# Mutating an antibody Fv against a PhnB-like domain

The antibody covered a surface made of one helix, neighboring strands and the loops between them, where exposed aromatic and aliphatic side chains lay beside acidic residues and accessible backbone. This surface belonged to a PhnB-like domain-containing protein from Pseudooceanicola. All structures and binding effects described here were computed, and none was measured.

Target sequence, possibly one domain of the protein: MRVQPFLMFQGTAAEAAETYAGLFPDGSFRIEQAGPDGEAMLLKVSIGGQDLSFLESPVPHAFGFTPTFSLKVDCDTRAEVDHLYGALIDGGSALMELGEYPFSPWYGWLTDRFGLSWQIGISPTE

Starting Fv: VH: QVQLVQSGAEVKKPGSSVKVSCKASGYTFKYLFVHWVRQAPGQGLEWIGYIILGNGKAEYNQKFKDKATITADESTNTAYMELSSLRSEDTAVYYCARLHGLNDYWGQGTLVTVSS VL: DIQMTQSPSTLSASVGDRVTITCSASSSVFLLHWYQQKPGKAPKLLIYTASNLASGVPARFSGSGSGTEFTLTISSLQPDDFATYYCHQQFGGQRTFGQGTKVEVK

Co-folded model of the target and the binder:
Amino acid sequence: MRVQPFLMFQGTAAEAAETYAGLFPDGSFRIEQAGPDGEAMLLKVSIGGQDLSFLESPVPHAFGFTPTFSLKVDCDTRAEVDHLYGALIDGGSALMELGEYPFSPWYGWLTDRFGLSWQIGISPTE
Amino acid sequence: QVQLVQSGAEVKKPGSSVKVSCKASGYTFKYLFVHWVRQAPGQGLEWIGYIILGNGKAEYNQKFKDKATITADESTNTAYMELSSLRSEDTAVYYCARLHGLNDYWGQGTLVTVSS
Amino acid sequence: DIQMTQSPSTLSASVGDRVTITCSASSSVFLLHWYQQKPGKAPKLLIYTASNLASGVPARFSGSGSGTEFTLTISSLQPDDFATYYCHQQFGGQRTFGQGTKVEVK
């Protein structure tokens, strides 16, 4: 039995998959299911050793992503944090600006242009 | 040591504009948030907005959206704030700051005086 | 926009007094900081994230609270503590300061 995050987008699933896969050294994605015109409907995404499923919603919804769920990235270096934060903040919004915190020597919290919440930082247990 | 060094005091006539600079030194952040805060004589602190050095993204307090324009020069680690259509009520000390809890740094302040 | 309201606006106190300053937010805040400011000087961080003392801040200062209500306490007021105190919320893209509390000699 295996748990996999399953994310539903409303028009941006393929763009998000390509964006995220390009940000991680081990990142990849594939179209698992396509619609009749070849449009991506379900994508498999692998980033940071985590498998994710991205669904393109077939119908509009009044709800979306909220910061109560985040993808948390444990980085080894400040350069990795800066790379991810800088790329994801473009078109997004800061919730906690990039910097030092009691729980991490380098950390930031943001929502990206797709509405997904990210927490990116150096793990204090390293 | 991180420092924020601001441009000197300005005396301006009503209706003119002023551009205040804030140079960050002793610290290289790719995505440093630089905030602007004003304090009128005998008054409290008022947040104007910020800019991210590294991508030029700015955010404003709605009160100041038509008064202030915040820009940056990434090559010199310098933030700028331009105030337009100055009025006597804009007379204040203007601070730039890194408003980050653990590592909070303030510039020395720039007095802008608007008088006839 | 989150509005921050401090109470009291001015407080007269003597050396040795216990001083309590409150900060109320119009909606819940996550990161709340306290600043001390003396005339002609830039503000100094005193307490970050509601209850953590900044480096070099004396133990007589403490902070508490969460959600919409926060308190700064000086357990035994010292001569160096006569100053103006501000709360500041740091969450989302917007920042808000309280209007300030002046602590002055009785």

Residues were numbered sequentially along each chain, not by an antibody convention. At the start, heavy-chain F29 lay against target W106, while heavy-chain Y31 and F33 reached the helix. Heavy-chain H35 and light-chain R95 engaged target E97, and CDR-H3 covered the loop around target E100 and Y101. The light chain met a hydrophobic patch formed by target L95, M96 and W109. Each variant was made from the best design so far, the incumbent, and compared with it.

## Light-chain F30M+Q90G

Light-chain F30M+Q90G was predicted to strengthen binding over the starting design. Light-chain F30 had rested on target M96, whereas the methionine reached target W109. Light-chain Q90 had only grazed target E97 and Y101, and the glycine grazed target L95 instead. A flexible, nonpolar methionine may have suited the tryptophan ring, or removing the glutamine may have given CDR-L3 room. Both mutations were carried forward, their effects unseparated.

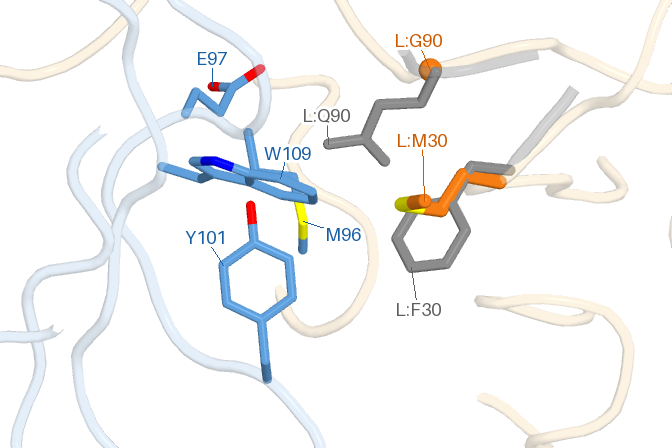
Light-chain F30M+Q90G near target M96, E97, Y101 and W109, with old side chains in gray, new ones in orange and target residues in blue. Each close-up shows one of several predicted models, with close polar atoms joined by dashes; the text goes by what most predictions agree on, which may be fewer bonds.

## Heavy-chain N103L with light-chain G90Q+F91W

Heavy-chain N103L with light-chain G90Q+F91W underperformed the incumbent in silico by a wide margin. Leucine could not keep the hydrogen bond from heavy-chain N103 to target E100, and the restored light-chain Q90 made only marginal contact. Light-chain F91 had spanned target L95, M96 and W109, but the larger tryptophan met target P67 and L95. Poorer coverage of the hydrophobic patch was one plausible cost. The incumbent stayed.

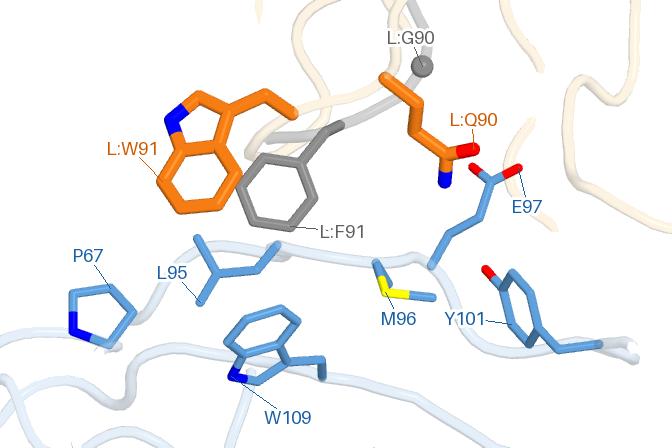
Light-chain G90Q+F91W with target P67, L95, M96 and W109.

## Heavy-chain N55S+A58T

The calculation favored heavy-chain N55S+A58T, which became the incumbent. Heavy-chain N55 had brushed target I89, and neither new residue held a steady contact with the target. Elsewhere, heavy-chain K57 settled against target I89, and heavy-chain H100 gained a backbone hydrogen bond to target E97. Any benefit was therefore probably indirect, perhaps through the shape of CDR-H2.

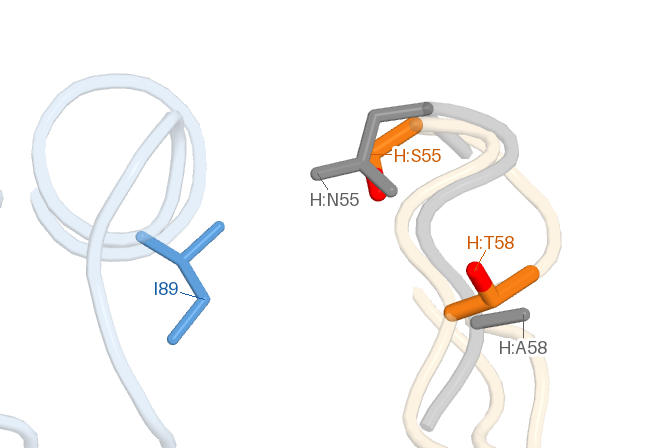
Heavy-chain N55S+A58T with target I89.

## Heavy-chain G101I

Predicted affinity was higher with heavy-chain G101I. The glycine had made no lasting contact, whereas isoleucine packed against target Y101, and neighboring heavy-chain L102 reached target P102. In exchange, heavy-chain R98 lost its salt bridge to target E100, and heavy-chain H100 lost its packing and backbone hydrogen bond with target E97. The new nonpolar contact with the tyrosine and proline rings apparently outweighed those losses. This single mutation was kept.

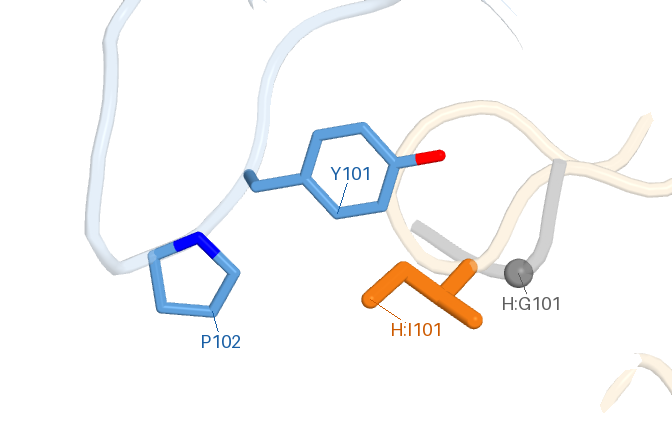
Heavy-chain G101I beside target Y101 and P102.

## Heavy-chain F29W with light-chain F91L+G93R

The variant combining heavy-chain F29W with light-chain F91L+G93R was far inferior by the score and was dropped. It could not be placed reliably on the target, so its contacts offered no explanation. In the incumbent, heavy-chain F29 had touched target W106, light-chain F91 had covered the hydrophobic patch, and light-chain G93 had shared a backbone hydrogen bond with target A94. Disturbing any of these could have contributed.

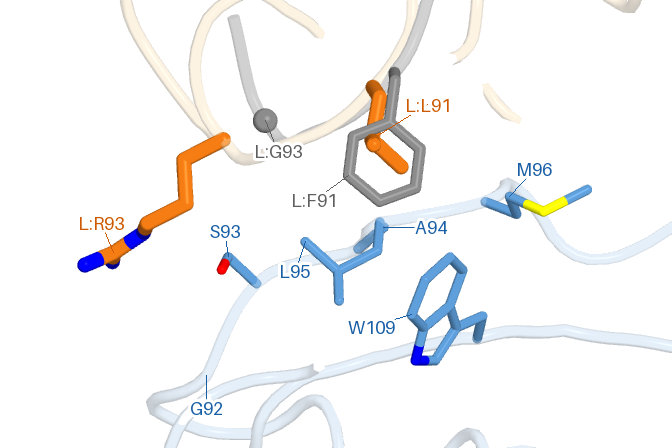
Light-chain F91L+G93R with target A94, L95, M96 and W109.

## Heavy-chain F29N+K30I+F33I

Heavy-chain F29N+K30I+F33I was predicted to weaken binding greatly. Heavy-chain N29 stayed against target W106 and added a hydrogen bond to the backbone of target L98, while heavy-chain position 30 remained at the fringe of target D82. Heavy-chain F33 had covered target Y85, A94 and E97, but isoleucine retained only the last. Heavy-chain K57 also lost its packing with target I89. New contacts elsewhere, including hydrogen bonds to target R78 and S93, did not compensate. Losing the broad ring at heavy-chain position 33 was a likely cause, though not an isolated one, and none of the mutations was retained.

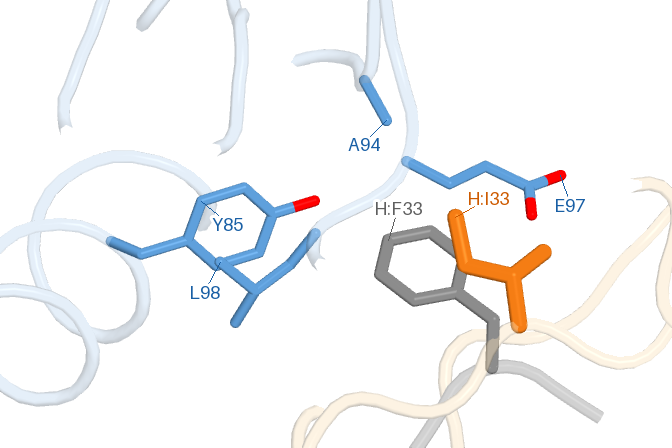
Heavy-chain F33I with target Y85, A94, E97 and L98.

## Heavy-chain F29I with light-chain A54Q

Heavy-chain F29I with light-chain A54Q left predicted affinity about unchanged. Isoleucine met target W106 as phenylalanine had, light-chain position 54 had no steady contact in either form, and heavy-chain R98 regained its salt bridge to target E100. This suggested that an aliphatic side chain could replace the aromatic one at heavy-chain position 29. The incumbent remained in place.

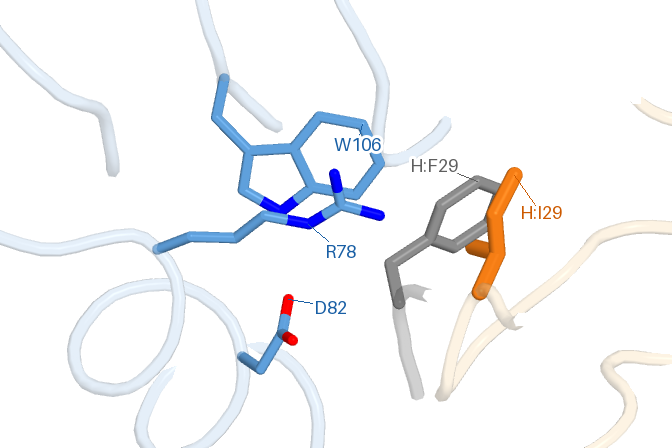
Heavy-chain F29I near target R78, D82 and W106.

## Heavy-chain Y31H

Heavy-chain Y31H was disfavored by the calculation. Histidine preserved the tyrosine's contacts with target D82, G86 and L98 and added a hydrogen bond to the backbone of target D82. The salt bridge from heavy-chain R98 to target E100 also returned. These contacts did not explain the decline, although the smaller, more polar ring may have filled the site less well. Tyrosine was kept.

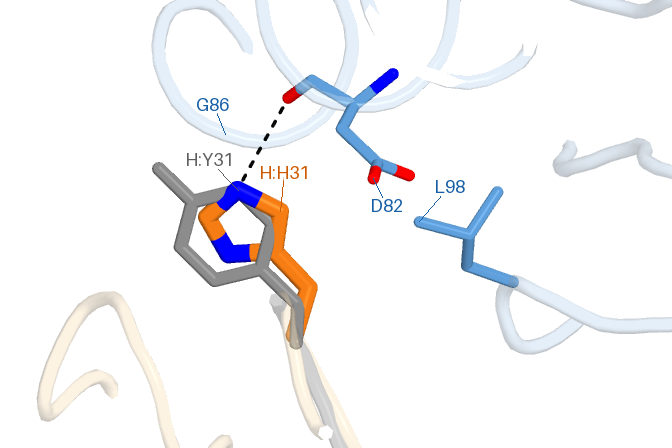
Heavy-chain Y31H against target D82, G86 and L98.

## Heavy-chain F29R

With heavy-chain F29R, predicted affinity was lower than the incumbent's. Arginine still lay against target W106, formed a salt bridge with target D82 and hydrogen-bonded to the backbone of target R78. However, it also brought its positive charge close to that target arginine. Elsewhere, heavy-chain R98 paired with target E97, and heavy-chain H100 lost its packing with target E100. Repulsion and the cost of stripping water from a charged group may have exceeded the gains, and the mutation was discarded.

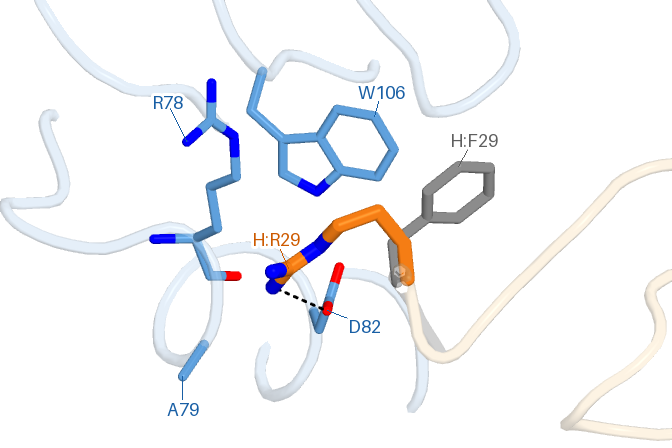
Heavy-chain F29R with target R78, A79, D82 and W106.

## Heavy-chain S55N+K57N with light-chain G93P

Heavy-chain S55N+K57N with light-chain G93P outperformed the incumbent in silico and replaced it. The restored heavy-chain N55 now hydrogen-bonded to the backbone of target G86. Heavy-chain N57 kept the lysine's packing against target I89, but bonded to that residue's backbone instead of the backbone of target G92. Light-chain P93, which has no backbone NH, lost the glycine's hydrogen bond to target A94 and only skimmed the strand.

Heavy-chain Y50 and light-chain R95 bonded to the backbone of target A94 instead, and heavy-chain E59 bonded to target S93. Short amides seemed well suited to the exposed backbone at the end of the helix, and proline may have stiffened CDR-L3, but the gain could be assigned only to the combination.

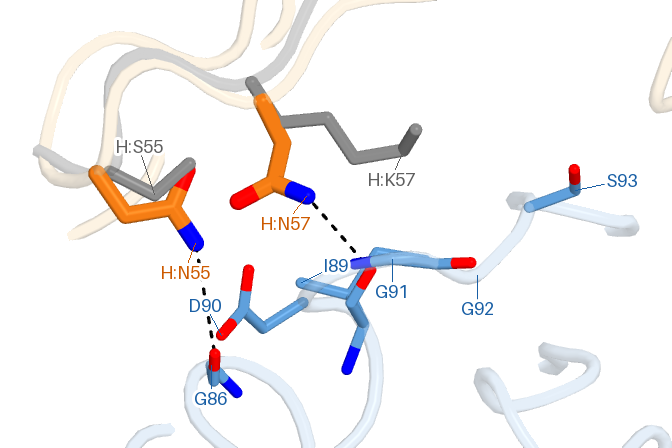
Heavy-chain S55N+K57N near target G86, I89, G92 and S93.

## Light-chain G92Y

The calculation strongly disfavored light-chain G92Y. The glycine had formed a backbone-to-backbone hydrogen bond with target L95, which tyrosine replaced with packing. Light-chain L31 lost target M96, heavy-chain N55 lost its bond to target G86, and heavy-chain N57 no longer packed against target I89. Losses in both chains suggested that the bulky ring shifted the whole Fv, where glycine had let the backbones approach closely. The glycine stayed.

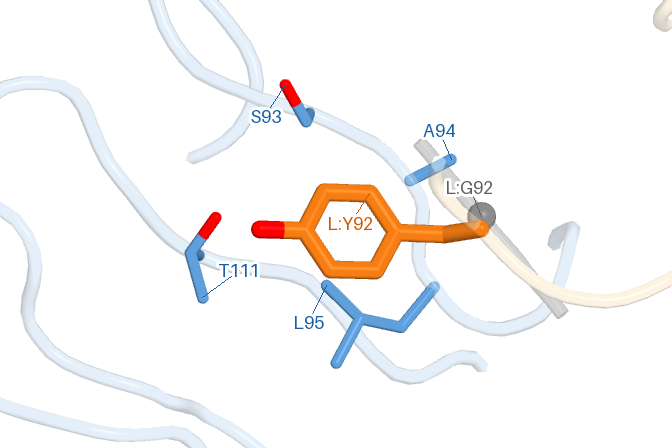
Light-chain G92Y with target S93, A94, L95 and T111.

## Heavy-chain F29M+H35R with light-chain G92S

Predicted affinity was far lower for heavy-chain F29M+H35R with light-chain G92S, and the variant was set aside. No dependable bound arrangement emerged, leaving the cause uncertain. Heavy-chain F29 had rested on target W106, and heavy-chain H35 had both packed against and hydrogen-bonded to target E97. Arginine may have been too long for the latter site despite its complementary charge, or serine may have disturbed the backbone pairing with target L95.

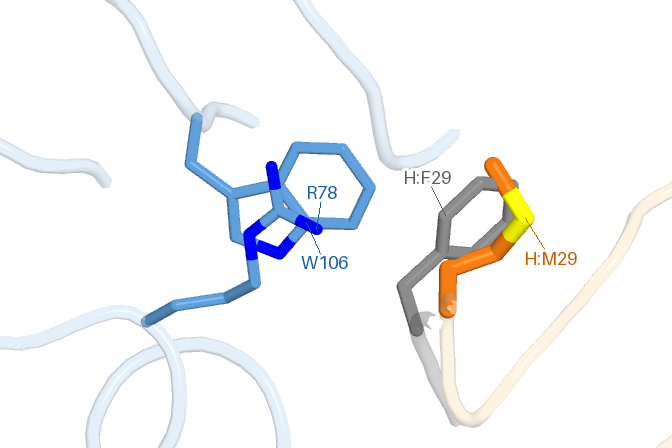
Heavy-chain F29M with target R78 and W106.

## Heavy-chain F33Y+N103D

Heavy-chain F33Y+N103D was inferior to the incumbent by the score. Tyrosine kept the contacts with target A94 and E97 but exchanged packing against target Y85 for a hydrogen bond. Aspartate lost the asparagine's faint contact with target E100, possibly through charge repulsion. Light-chain P93 settled onto target S93, but heavy-chain Y50 and N55 lost their hydrogen bonds to the target backbone, and heavy-chain I52 came off target I89. The added hydroxyl may have displaced CDR-H2, although it was not tested alone. Neither mutation was kept.

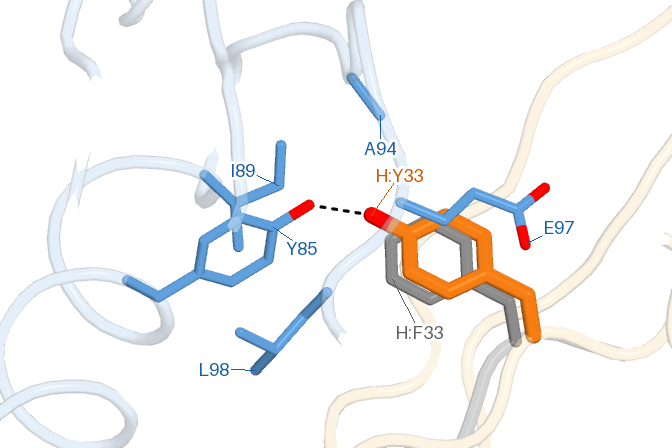
Heavy-chain F33Y near target Y85, I89, A94 and E97.

## Heavy-chain F33D with light-chain G90K+P93E

Heavy-chain F33D with light-chain G90K+P93E was predicted to weaken binding sharply. Aspartate gave up target Y85 and A94 and placed a negative charge beside target E97. Light-chain K90 only grazed target L95, and light-chain E93 made no stable contact. New CDR-H1 contacts with target R78, Y85 and L98 did not make up the difference. The result again fit a preference for phenylalanine at heavy-chain position 33, though the new light-chain charges could also have mattered. The incumbent stood.

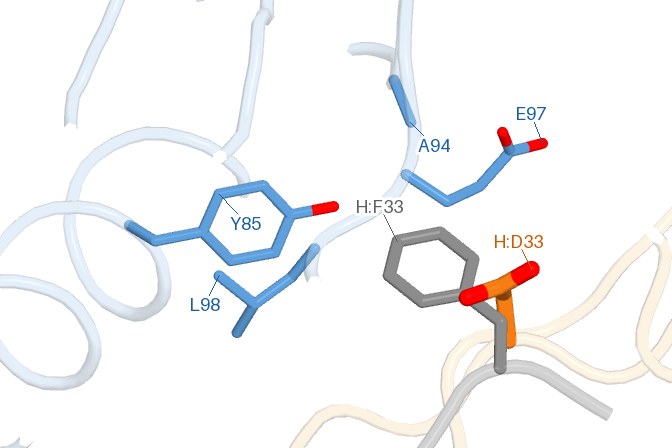
Heavy-chain F33D with target Y85, A94, E97 and L98.

## Heavy-chain N55E+N57W

Heavy-chain N55E+N57W underperformed in silico and was not adopted. Glutamate lay against target G86 and I89, near the like charge of target D90, while tryptophan spread over target I89, D90 and G91. The asparagines' hydrogen bonds disappeared, as did those from heavy-chain Y50 and E59 and light-chain R95 to the target strand. Heavy-chain R98 and N103 re-engaged target E100, but this and the added packing apparently could not replace the lost network.

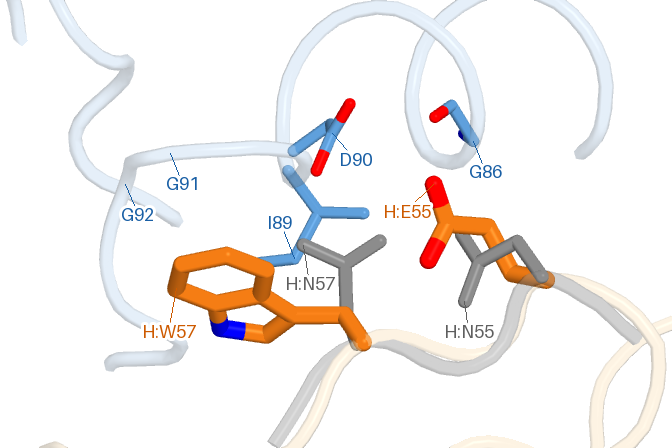
Heavy-chain N55E+N57W near target G86, I89, D90 and G91.

## The resulting design

The best design carried heavy-chain K57N+A58T+G101I and light-chain F30M+Q90G+G93P. Its predicted affinity was far higher than that of the starting Fv, and its interface was modelled with confidence.

Final sequence: VH: QVQLVQSGAEVKKPGSSVKVSCKASGYTFKYLFVHWVRQAPGQGLEWIGYIILGNGNTEYNQKFKDKATITADESTNTAYMELSSLRSEDTAVYYCARLHILNDYWGQGTLVTVSS VL: DIQMTQSPSTLSASVGDRVTITCSASSSVMLLHWYQQKPGKAPKLLIYTASNLASGVPARFSGSGSGTEFTLTISSLQPDDFATYYCHQGFGPQRTFGQGTKVEVK

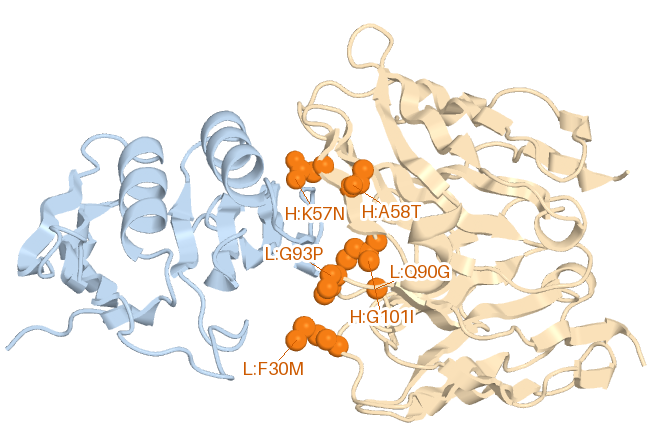
The whole final complex, with the target in pale blue, the binder in pale orange and side chains that differ from the start as orange spheres.

## What this target wants from a binder

The predictions favored nonpolar side chains over the target's exposed hydrophobic groups: heavy-chain F33 on target Y85 and A94, heavy-chain I101 and L102 over target Y101 and P102, and light-chain M30, L31 and F91 across target L95, M96 and W109. Of these, only heavy-chain I101 was supported by an isolated mutation. Heavy-chain position 29 accepted phenylalanine or isoleucine against target W106, and tyrosine was preferred to histidine at heavy-chain position 31.

They also favored compact residues at the target's exposed backbone, with heavy-chain N55 and N57 at the end of the helix and light-chain G92 beside target L95. Heavy-chain Y50 and E59 and light-chain R95 supplied hydrogen bonds along the strand, and heavy-chain H35 partnered target E97.

The calculations argued against bulk at light-chain position 92. Variants that put a like charge beside target R78, D90 or E97 all fared worse, as did every combination that replaced heavy-chain F33 or light-chain F91. An extra salt bridge or hydrogen bond did not reliably raise predicted affinity, and the favored design kept close nonpolar packing together with its hydrogen bonds to the target backbone.